Client: A tyrosine in one of the target's loops stands out, with both a leucine and a tyrosine of my antibody Fv resting against it. The target is an FCP1 homology domain-containing protein from Methanobrevibacter.

Its sequence is: MEIPKDKIILLDLNYTLIANSKEIRTMPLDKKIKSQKYETDLINLIKDNYVILITASPYRRSYKILRDIKEKTGFEPNESFWNFGRQPPALKKYWMENEVIPQHGDDGDKYLAIESNPATIRMYKKLGIEARPKGDFI

The starting Fv is: VH: EVQLVESGGGLVQPGGSLRLSCAASGFTVDYYLIHWVRQAPGKGLEWVAKILPKYKIEYYADSVKGRFTISADTSKNTAYLQMNSLRAEDTAVYYCSRIDPLHFGRYFAYWGQGTLVTVSS VL: DIQMTQSPSSLSASVGDRVTITCRASQDIFFFLAWYQQKPGKAPKLLIYSTDFLESGVPSRFSGSRSGTDFTLTISSLQPEDFATYYCQQRLLGPTYTFGQGTKVEIK

Here is the predicted structure of the unmutated complex.
Amino acid sequence: MEIPKDKIILLDLNYTLIANSKEIRTMPLDKKIKSQKYETDLINLIKDNYVILITASPYRRSYKILRDIKEKTGFEPNESFWNFGRQPPALKKYWMENEVIPQHGDDGDKYLAIESNPATIRMYKKLGIEARPKGDFI
Amino acid sequence: EVQLVESGGGLVQPGGSLRLSCAASGFTVDYYLIHWVRQAPGKGLEWVAKILPKYKIEYYADSVKGRFTISADTSKNTAYLQMNSLRAEDTAVYYCSRIDPLHFGRYFAYWGQGTLVTVSS
Amino acid sequence: DIQMTQSPSSLSASVGDRVTITCRASQDIFFFLAWYQQKPGKAPKLLIYSTDFLESGVPSRFSGSRSGTDFTLTISSLQPEDFATYYCQQRLLGPTYTFGQGTKVEIK
């Protein structure tokens, strides 16, 4: 239930922070963002940690989505990494190896990933990082 | 409002030491990367160091490794740059800076006014 | 280390001119490049981040673009307040940050 406050949280967006991803999947982009709902219980568990949002959502959507999260919930991640043209898990592996680990350290025990994609969870575990779906916490 | 105020600059001889301060307001330094960026007179910008205080993560440019130490006192909401074994090429205006979350950890949105360090015989 | 090379080092222009400044990265940095403006005696001011996003309060005459490892800052119609030095900056690989050497835009 509780998350250690000294962990750096690697937070997924779709099917994790977004509570209604399945329901909005087929909507046009502008309607989709307006209709997004967020997991406020998850936010309350992690808001006092250093949170890195790491997502397969396209980079050019980052401003609108981050603004929407902040407007609806008050939550703002400390950093974010977005999709520049690779598929997960390779996308998130790239961000971990080239940005997160060099900046924050290579000890996997520093991190906790909250992730929905099984292939990405396996990628995190291969890096020595604990990775669990949101349902293990909420 | 995010504000950063540098202090502690001055004249120092080669081989000497100086400590710069960066007093922050409008946010707590614990969870933010605080940076030092310097600019030699008439020259361009050079990144110097960064710290993430809560996790004790520090990084330095090669030009200052072993001579400069970045630190923070979270009770005073202040970051510091301890500069030792100073050289003439360390003469610069020193800025502290913070990154905005919208900038993905990459870009310097907030700057102090700068403090001048002169290393001269 | 990624090297950032700006060109030109300086240029002279008149009010109303279209001004173009180029920054070349020594490696692929994707779209992760920012542009800063600095006036004498002042701290740098962020203008454009991530190639082509304007920072809040920056006039629309400023724009950014990318072709491979070549990045361009364009001022469509130069104004008196735009005479300044412009820097590009990146951080993609590793924990360190790299600036270009600067481009000074002067009155012709």
């Amino acid at each position: 239930m509780e998350i250690p406050k000294d962990k750096i949280i690697l937070l997924d967006l779709n099917y994790t922070l977004i509570a209604n991803s399945k329901e909005i999947r087929t909507m046009p982009l502008d309607k989709k963002i307006k209709s997004q709902k967020y997991e406020t219980d998850l936010i309350n568990l992690i808001k006092d940690n250093y949170v890195i949002l790491i997502t397969a959502s396209p980079y050019r959507r980052s401003y609108k989505i981050l603004r929407d999260i902040k407007e609806k919930t008050g939550f703002e991640p400390n950093e974010s990494f977005w999709n520049f043209g690779r598929q997960p898990p390779a996308l998130k592996k790239y961000w971990m190896e080239n940005e997160v680990i060099p900046q924050h350290g290579d000890d996997g025990d520093k991190y906790l990933a909250i992730e929905s994609n099984p292939a990405t969870i396996r990628m995190y575990k291969k890096l020595g990082i604990e990775a669990r779906p949101k349902g293990d916490f909420i | 409002e995010v504000q950063l105020v540098e202090s502690g600059g001055g004249l120092v001889q080669p081989g000497g030491s100086l400590r710069l301060s960066c007093a922050a307001s409008g946010f707590t330094v614990d969870y933010y990367l605080i940076h030092w960026v310097r600019q030699a007179p008439g020259k361009g910008l050079e990144w110097v160091a960064k710290i993430l205080p809560k996790y004790k993560i520090e990084y330095y440019a090669d030009s200052v490794k072993g001579r400069f130490t970045i630190s923070a006192d979270t009770s005073k909401n202040t970051a510091y740059l301890q500069m030792n074994s100073l050289r003439a090429e360390d003469t610069a205006v020193y800025y502290c800076s913070r990154i905005d979350p919208l900038h993905f950890g990459r870009y310097f949105a907030y700057w102090g006014q700068g403090t001048l360090v002169t290393v001269s015989s | 280390d990624i090297q950032m090379t700006q060109s030109p080092s300086s240029l002279s222009a008149s009010v109303g001119d279209r001004v173009t400044i180029t920054c070349r990265a020594s490696q692929d940095i994707f779209f992760f490049l920012a542009w800063y403006q600095q006036k004498p005696g002042k701290a740098p001011k962020l203008l454009i981040y991530s190639t082509d996003f304007l920072e809040s309060g920056v006039p629309s005459r400023f724009s950014g673009s990318r072709s491979g490892t070549d990045f361009t800052l364009t001022i469509s119609s130069l104004q008196p307040e735009d005479f300044a030095t412009y820097y590009c900056q990146q951080r993609l690989l590793g924990p360190t940050y790299t600036f270009g050497q600067g481009t000074k835009v002067e009155i012709k």

Consultant: That residue is target Y50. I use HC and LC for the binder's heavy and light chains, numbering each sequentially rather than by an antibody scheme. All the structures and binding outcomes here are computed predictions, not measurements.

Client: What happens with L to F at HC position 33, together with F to L at HC position 104?

Consultant: The variant ranks far higher than the start and becomes the running best, so both mutations carry forward. In CDR-H1, HC L33 only grazes target Y50 and Q103; phenylalanine does likewise and also reaches target E79. In CDR-H3, HC F104 lies against target S62, S80 and W82, and leucine keeps S62 and W82.

Elsewhere, HC Y31 settles onto target Y50 and LC L93 onto target Y94 and E99, while HC Y55 loses its contact with target D6 and its hydrogen bonds to the backbone of target K7 and Y50. Redistributing hydrophobic bulk may let the loops seat better, but neither mutation can take the credit alone.

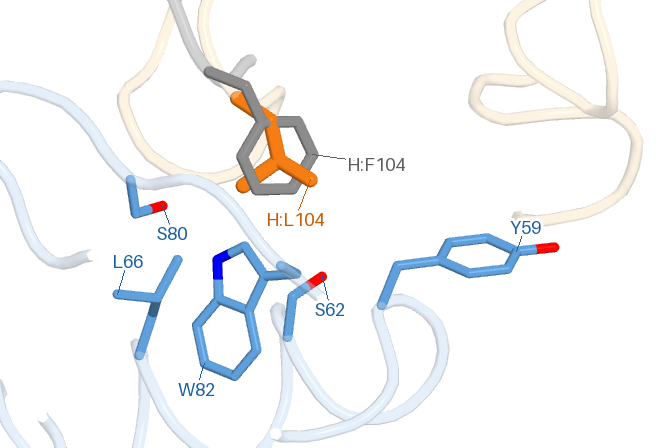
F to L at HC position 104, with the old side chain gray, the new one orange, and target Y59, S62, L66, S80 and W82 blue. Here and below, any dashes link polar atoms that lie close in one sampled model; the text goes by what most predictions agree on, which may be fewer bonds.

Client: What about F to R at HC position 33, with L to Q at HC position 52?

Consultant: That pair scores far below the running best. Beforehand, HC F33 brushes target Y50, E79 and Q103, and HC L52 in CDR-H2 rests on target Y50. The variant cannot be placed reliably on the target, so there are no new contacts to read. Polar side chains may be poor replacements beside that aromatic ring, though either mutation could be responsible.

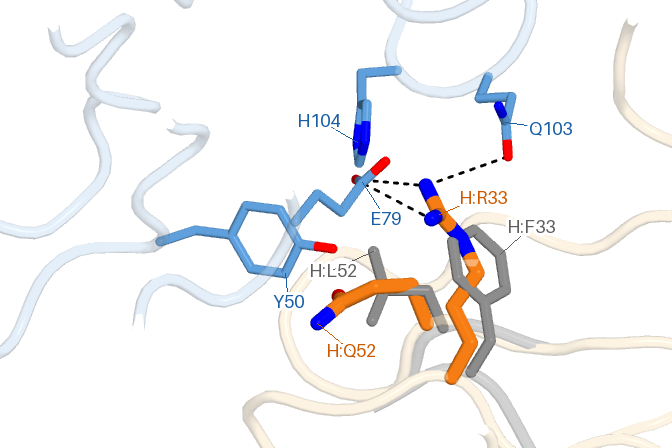
F to R at HC position 33 and L to Q at HC position 52, with target Y50, E79, Q103 and H104.

Client: And D to Y at LC position 52?

Consultant: It is a much poorer predicted binder. LC D52, in CDR-L2, forms a salt bridge with target R60. Tyrosine gives that up for a glancing contact with target Y59, and LC L93 comes away from target E99. The likely cost is losing a complementary charge with little packing in return.

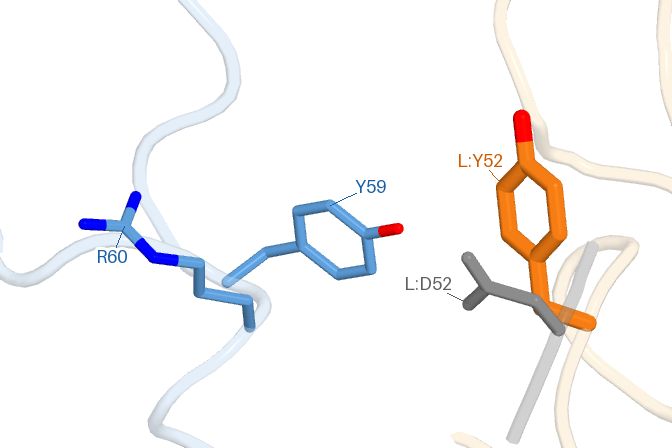
D to Y at LC position 52, with target Y59 and R60.

Client: How does P to H at HC position 101 fare alongside F to L at LC position 32?

Consultant: It ranks lower than the running best. HC P101 in CDR-H3 sits against target E76, and histidine keeps that contact while adding a hydrogen bond. In CDR-L1, LC F32 skims target F84 and W95, whereas leucine presses against target Y59 and F84. LC F31 also gains target R60, and LC Y49 gains target Y63, but the backbone of LC G94 loses its hydrogen bond to target E99.

So added contacts need not improve a design. The lost bond or the loss of proline's rigidity could matter, but the two mutations cannot be separated here.

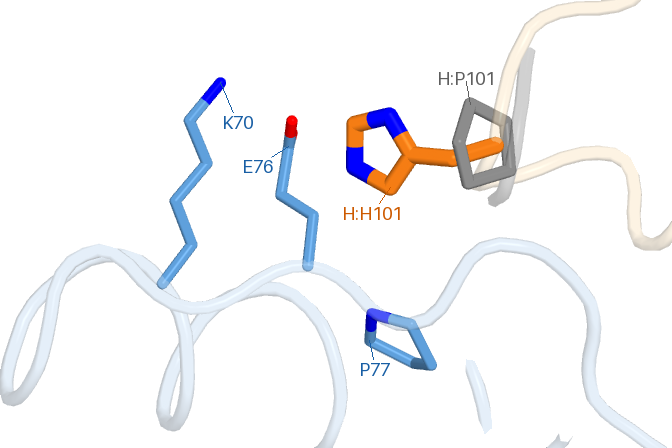
P to H at HC position 101, with target K70, E76 and P77.

Client: What does Y to R at LC position 49 do?

Consultant: The variant scores about level with the running best, and tyrosine stays. This framework residue lightly touches target Y63, and arginine lies against it more fully. Arginine can pair well with an aromatic ring, but here the closer contact brings no evident advantage.

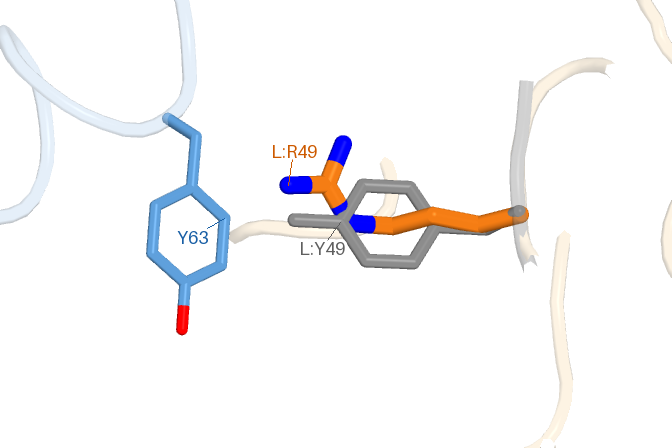
Y to R at LC position 49, with target Y63.

Client: And K to R at HC position 54?

Consultant: This is a better predicted binder, and it becomes the running best. HC K54 in CDR-H2 hydrogen-bonds to the backbone of target K5 in the starting design, but only grazes that residue going into this variant. Arginine restores the bond. Its longer side chain and broad guanidinium group probably reach the backbone more easily.

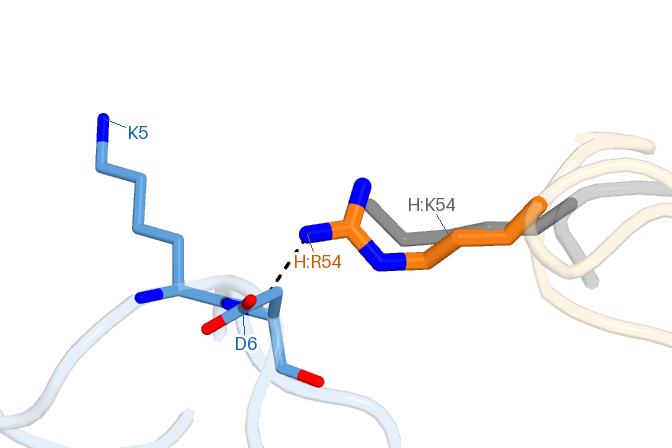
K to R at HC position 54, with target K5 and D6.

Client: What about Y to W at HC position 31?

Consultant: Tryptophan ranks worse. HC Y31 in CDR-H1 lies along target D48, N49 and Y50 and hydrogen-bonds to the D48 backbone, while its own backbone bonds to target N78. Tryptophan keeps the packing with N49 and Y50 but loses the D48 and N78 interactions. The larger ring may fit this loop awkwardly and shift the binder's backbone.

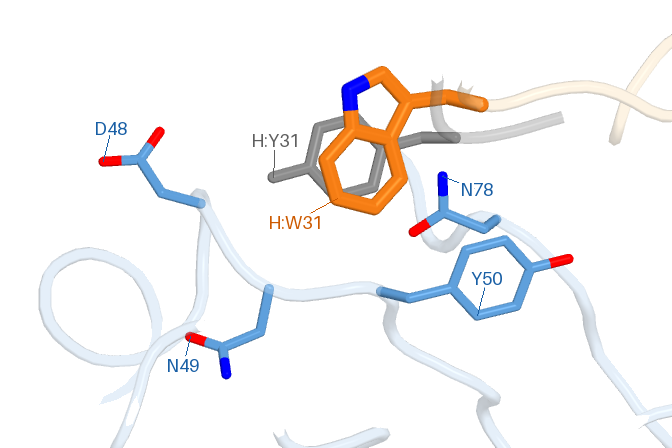
Y to W at HC position 31, with target D48, N49, Y50 and N78.

Client: Suppose Y to F at HC position 55 comes with R to Y at HC position 106.

Consultant: Together they score far below the running best. In CDR-H2, phenylalanine keeps the contacts of HC Y55 with target I8 and Y50, but without the hydroxyl it merely rests on target D6 instead of bonding to its backbone. In CDR-H3, the salt bridge from HC R106 to target E99 gives way to tyrosine lying against target F81.

HC Y31 also loses target Y50, although LC R91 gains packing and a hydrogen bond with target Q103. Both mutations trade a polar interaction for packing, which plausibly explains the drop without showing which matters more.

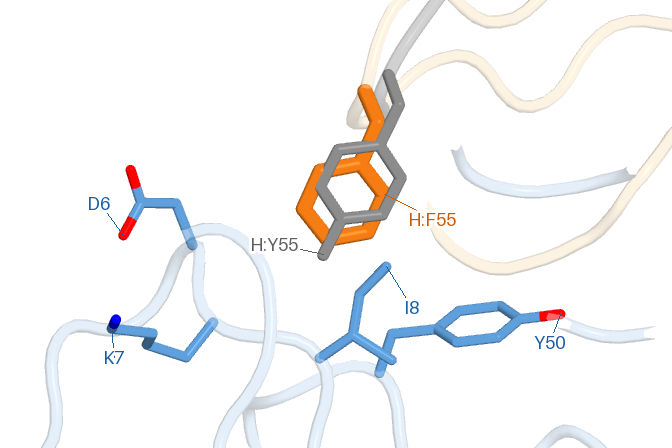
Y to F at HC position 55, with target D6, K7, I8 and Y50.

Client: How about A to E at HC position 109?

Consultant: It ranks far lower. Neither residue at this CDR-H3 position makes lasting contact with the target, and the only contact change is that LC F32 gains target Y59. The contacts do not explain the result. A larger, charged residue might disturb the base of the loop, but that is conjecture.

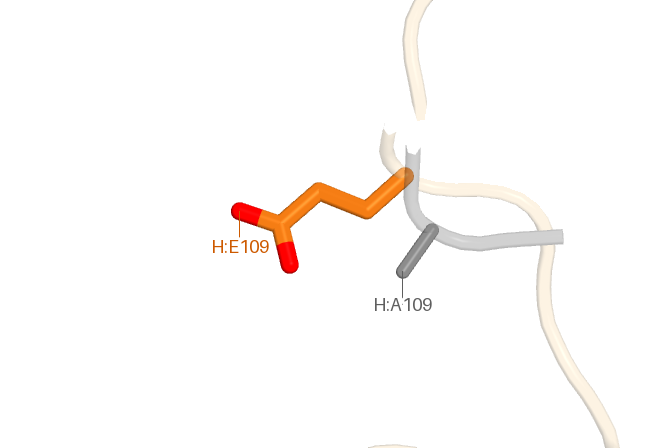
A to E at HC position 109, with no target residue close enough to be drawn.

Client: Back at HC position 31, what does Y to L give?

Consultant: The ranking is essentially unchanged, so the running best keeps tyrosine. Leucine holds on to target Y50 and preserves the backbone bond to target N78, while giving up target D48 and N49. Meanwhile HC R54 picks up a hydrogen bond to the D48 backbone, HC Y55 meets target D6, and LC R91 bonds to target Q103.

Those gains may compensate. The comparison with tryptophan also suggests that keeping the N78 bond matters more than having an aromatic ring here.

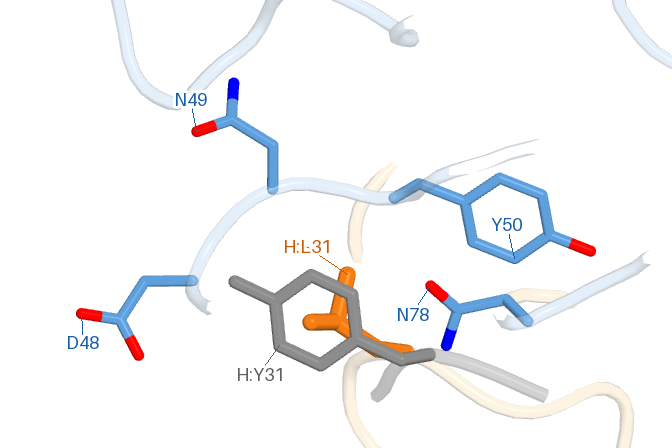
Y to L at HC position 31, with target D48, N49, Y50 and N78.

Client: And K to H at HC position 50?

Consultant: That makes a far poorer predicted binder. HC K50 in CDR-H2 hydrogen-bonds to target Q103, which histidine hardly reaches. The bond from HC R54 to the target K5 backbone disappears too. A shorter, stiffer and mostly neutral side chain probably cannot stand in for lysine's charged tip.

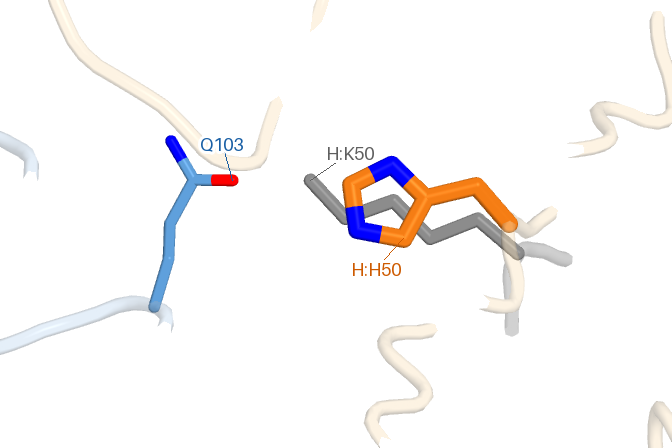
K to H at HC position 50, with target Q103.

Client: What happens with R to Y at HC position 54?

Consultant: The variant scores below the running best. Arginine's bond to the target K5 backbone is replaced by faint contacts with target K5 and D6, and HC Y31 loses its bond to the target D48 backbone. As with lysine, the inference is that arginine presents a hydrogen-bond donor to this loop more effectively.

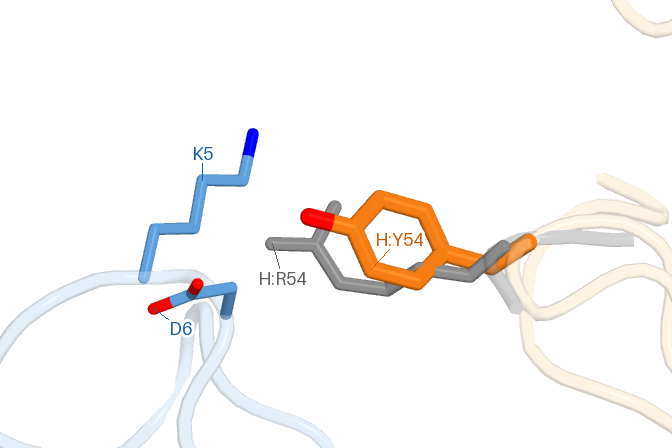
R to Y at HC position 54, with target K5 and D6.

Client: What about F to L at LC position 30?

Consultant: Leucine ranks better and joins the running best. LC F30 in CDR-L1 touches target F84 and Y94 in the starting design, but by now has no persistent target contact. Leucine just brushes target Y94, and HC L102 gains packing with target S62. These small changes explain little, though removing an idle ring may help nearby loops settle.

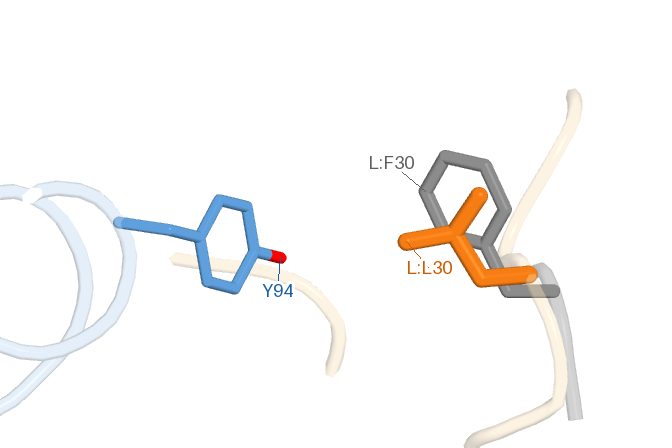
F to L at LC position 30, with target Y94.

Client: And P to T at HC position 101, with S to M at LC position 50?

Consultant: That combination ranks far worse. HC P101 now nestles against target E76, N78 and E79, with its backbone hydrogen-bonded to target S80. Threonine bonds to E76 and touches N78, but loses E79 and S80. In CDR-L2, LC S50 both touches and hydrogen-bonds to target Y59; methionine keeps only the packing.

Hydrogen bonds also vanish between HC Y32 and target E76 and between the HC L102 backbone and target Y59, and HC Y31 loses its packing with target N78. In return, HC L104 meets target W82, LC L30 meets target F84, and LC D52 regains a lapsed salt bridge to target R60. Both variants that replace this proline rank lower, suggesting that it shapes the loop, but each includes a second mutation.

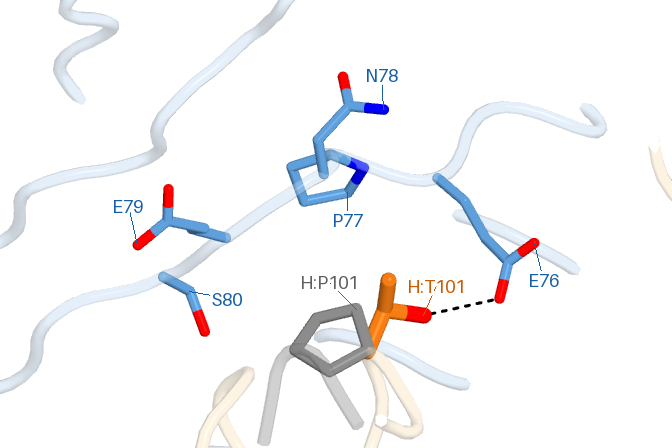
P to T at HC position 101, with target E76, P77, N78, E79 and S80.

Client: Which design comes out best overall?

Consultant: The one combining L to F at HC position 33, K to R at HC position 54, F to L at HC position 104 and F to L at LC position 30. It ranks far higher than the start, and its interface is predicted with confidence.

Its sequence is: VH: EVQLVESGGGLVQPGGSLRLSCAASGFTVDYYFIHWVRQAPGKGLEWVAKILPRYKIEYYADSVKGRFTISADTSKNTAYLQMNSLRAEDTAVYYCSRIDPLHLGRYFAYWGQGTLVTVSS VL: DIQMTQSPSSLSASVGDRVTITCRASQDILFFLAWYQQKPGKAPKLLIYSTDFLESGVPSRFSGSRSGTDFTLTISSLQPEDFATYYCQQRLLGPTYTFGQGTKVEIK

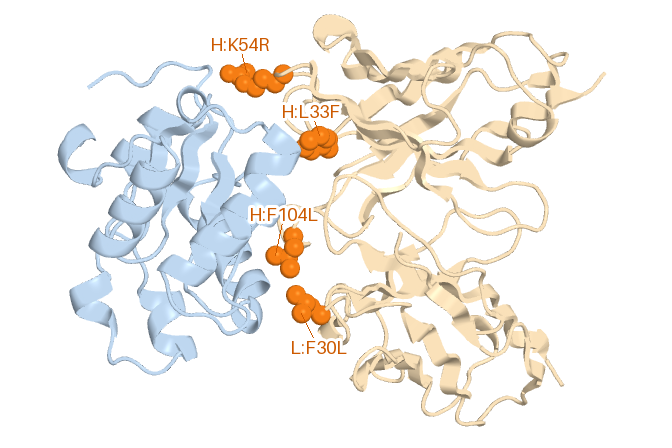
The whole final complex, with the target pale blue, the binder pale orange and the side chains that differ from the start as orange spheres.

Client: So what does this target want from a binder?

Consultant: The predictions favor moderately sized hydrophobic residues in CDR-H3: HC P101 beside target E76 to S80, HC L102 on target S62, Y63 and L66, and HC L104, which ends up against target Y59, F81 and W95. HC F33 finishes on target H104. Target Y50 takes packing from HC L52, HC Y55 and either tyrosine or leucine at HC position 31. LC F31, Y49, S50 and F53 gather around target Y59, and leucine is preferred to phenylalanine at LC position 30.

Around that packing, they favor long basic side chains: HC R54 for the target K5 backbone, HC K50 for target Q103, and HC R106 and LC R91 for target E99. Aspartate is preferred to tyrosine at LC position 52, even though its bridge to target R60 comes and goes.

They disfavor swapping polar partners for rings, tryptophan at HC position 31 and glutamate at HC position 109. On the weaker evidence of paired mutations, they also argue against polar residues at HC positions 33 and 52, and against replacing HC P101 or HC R106.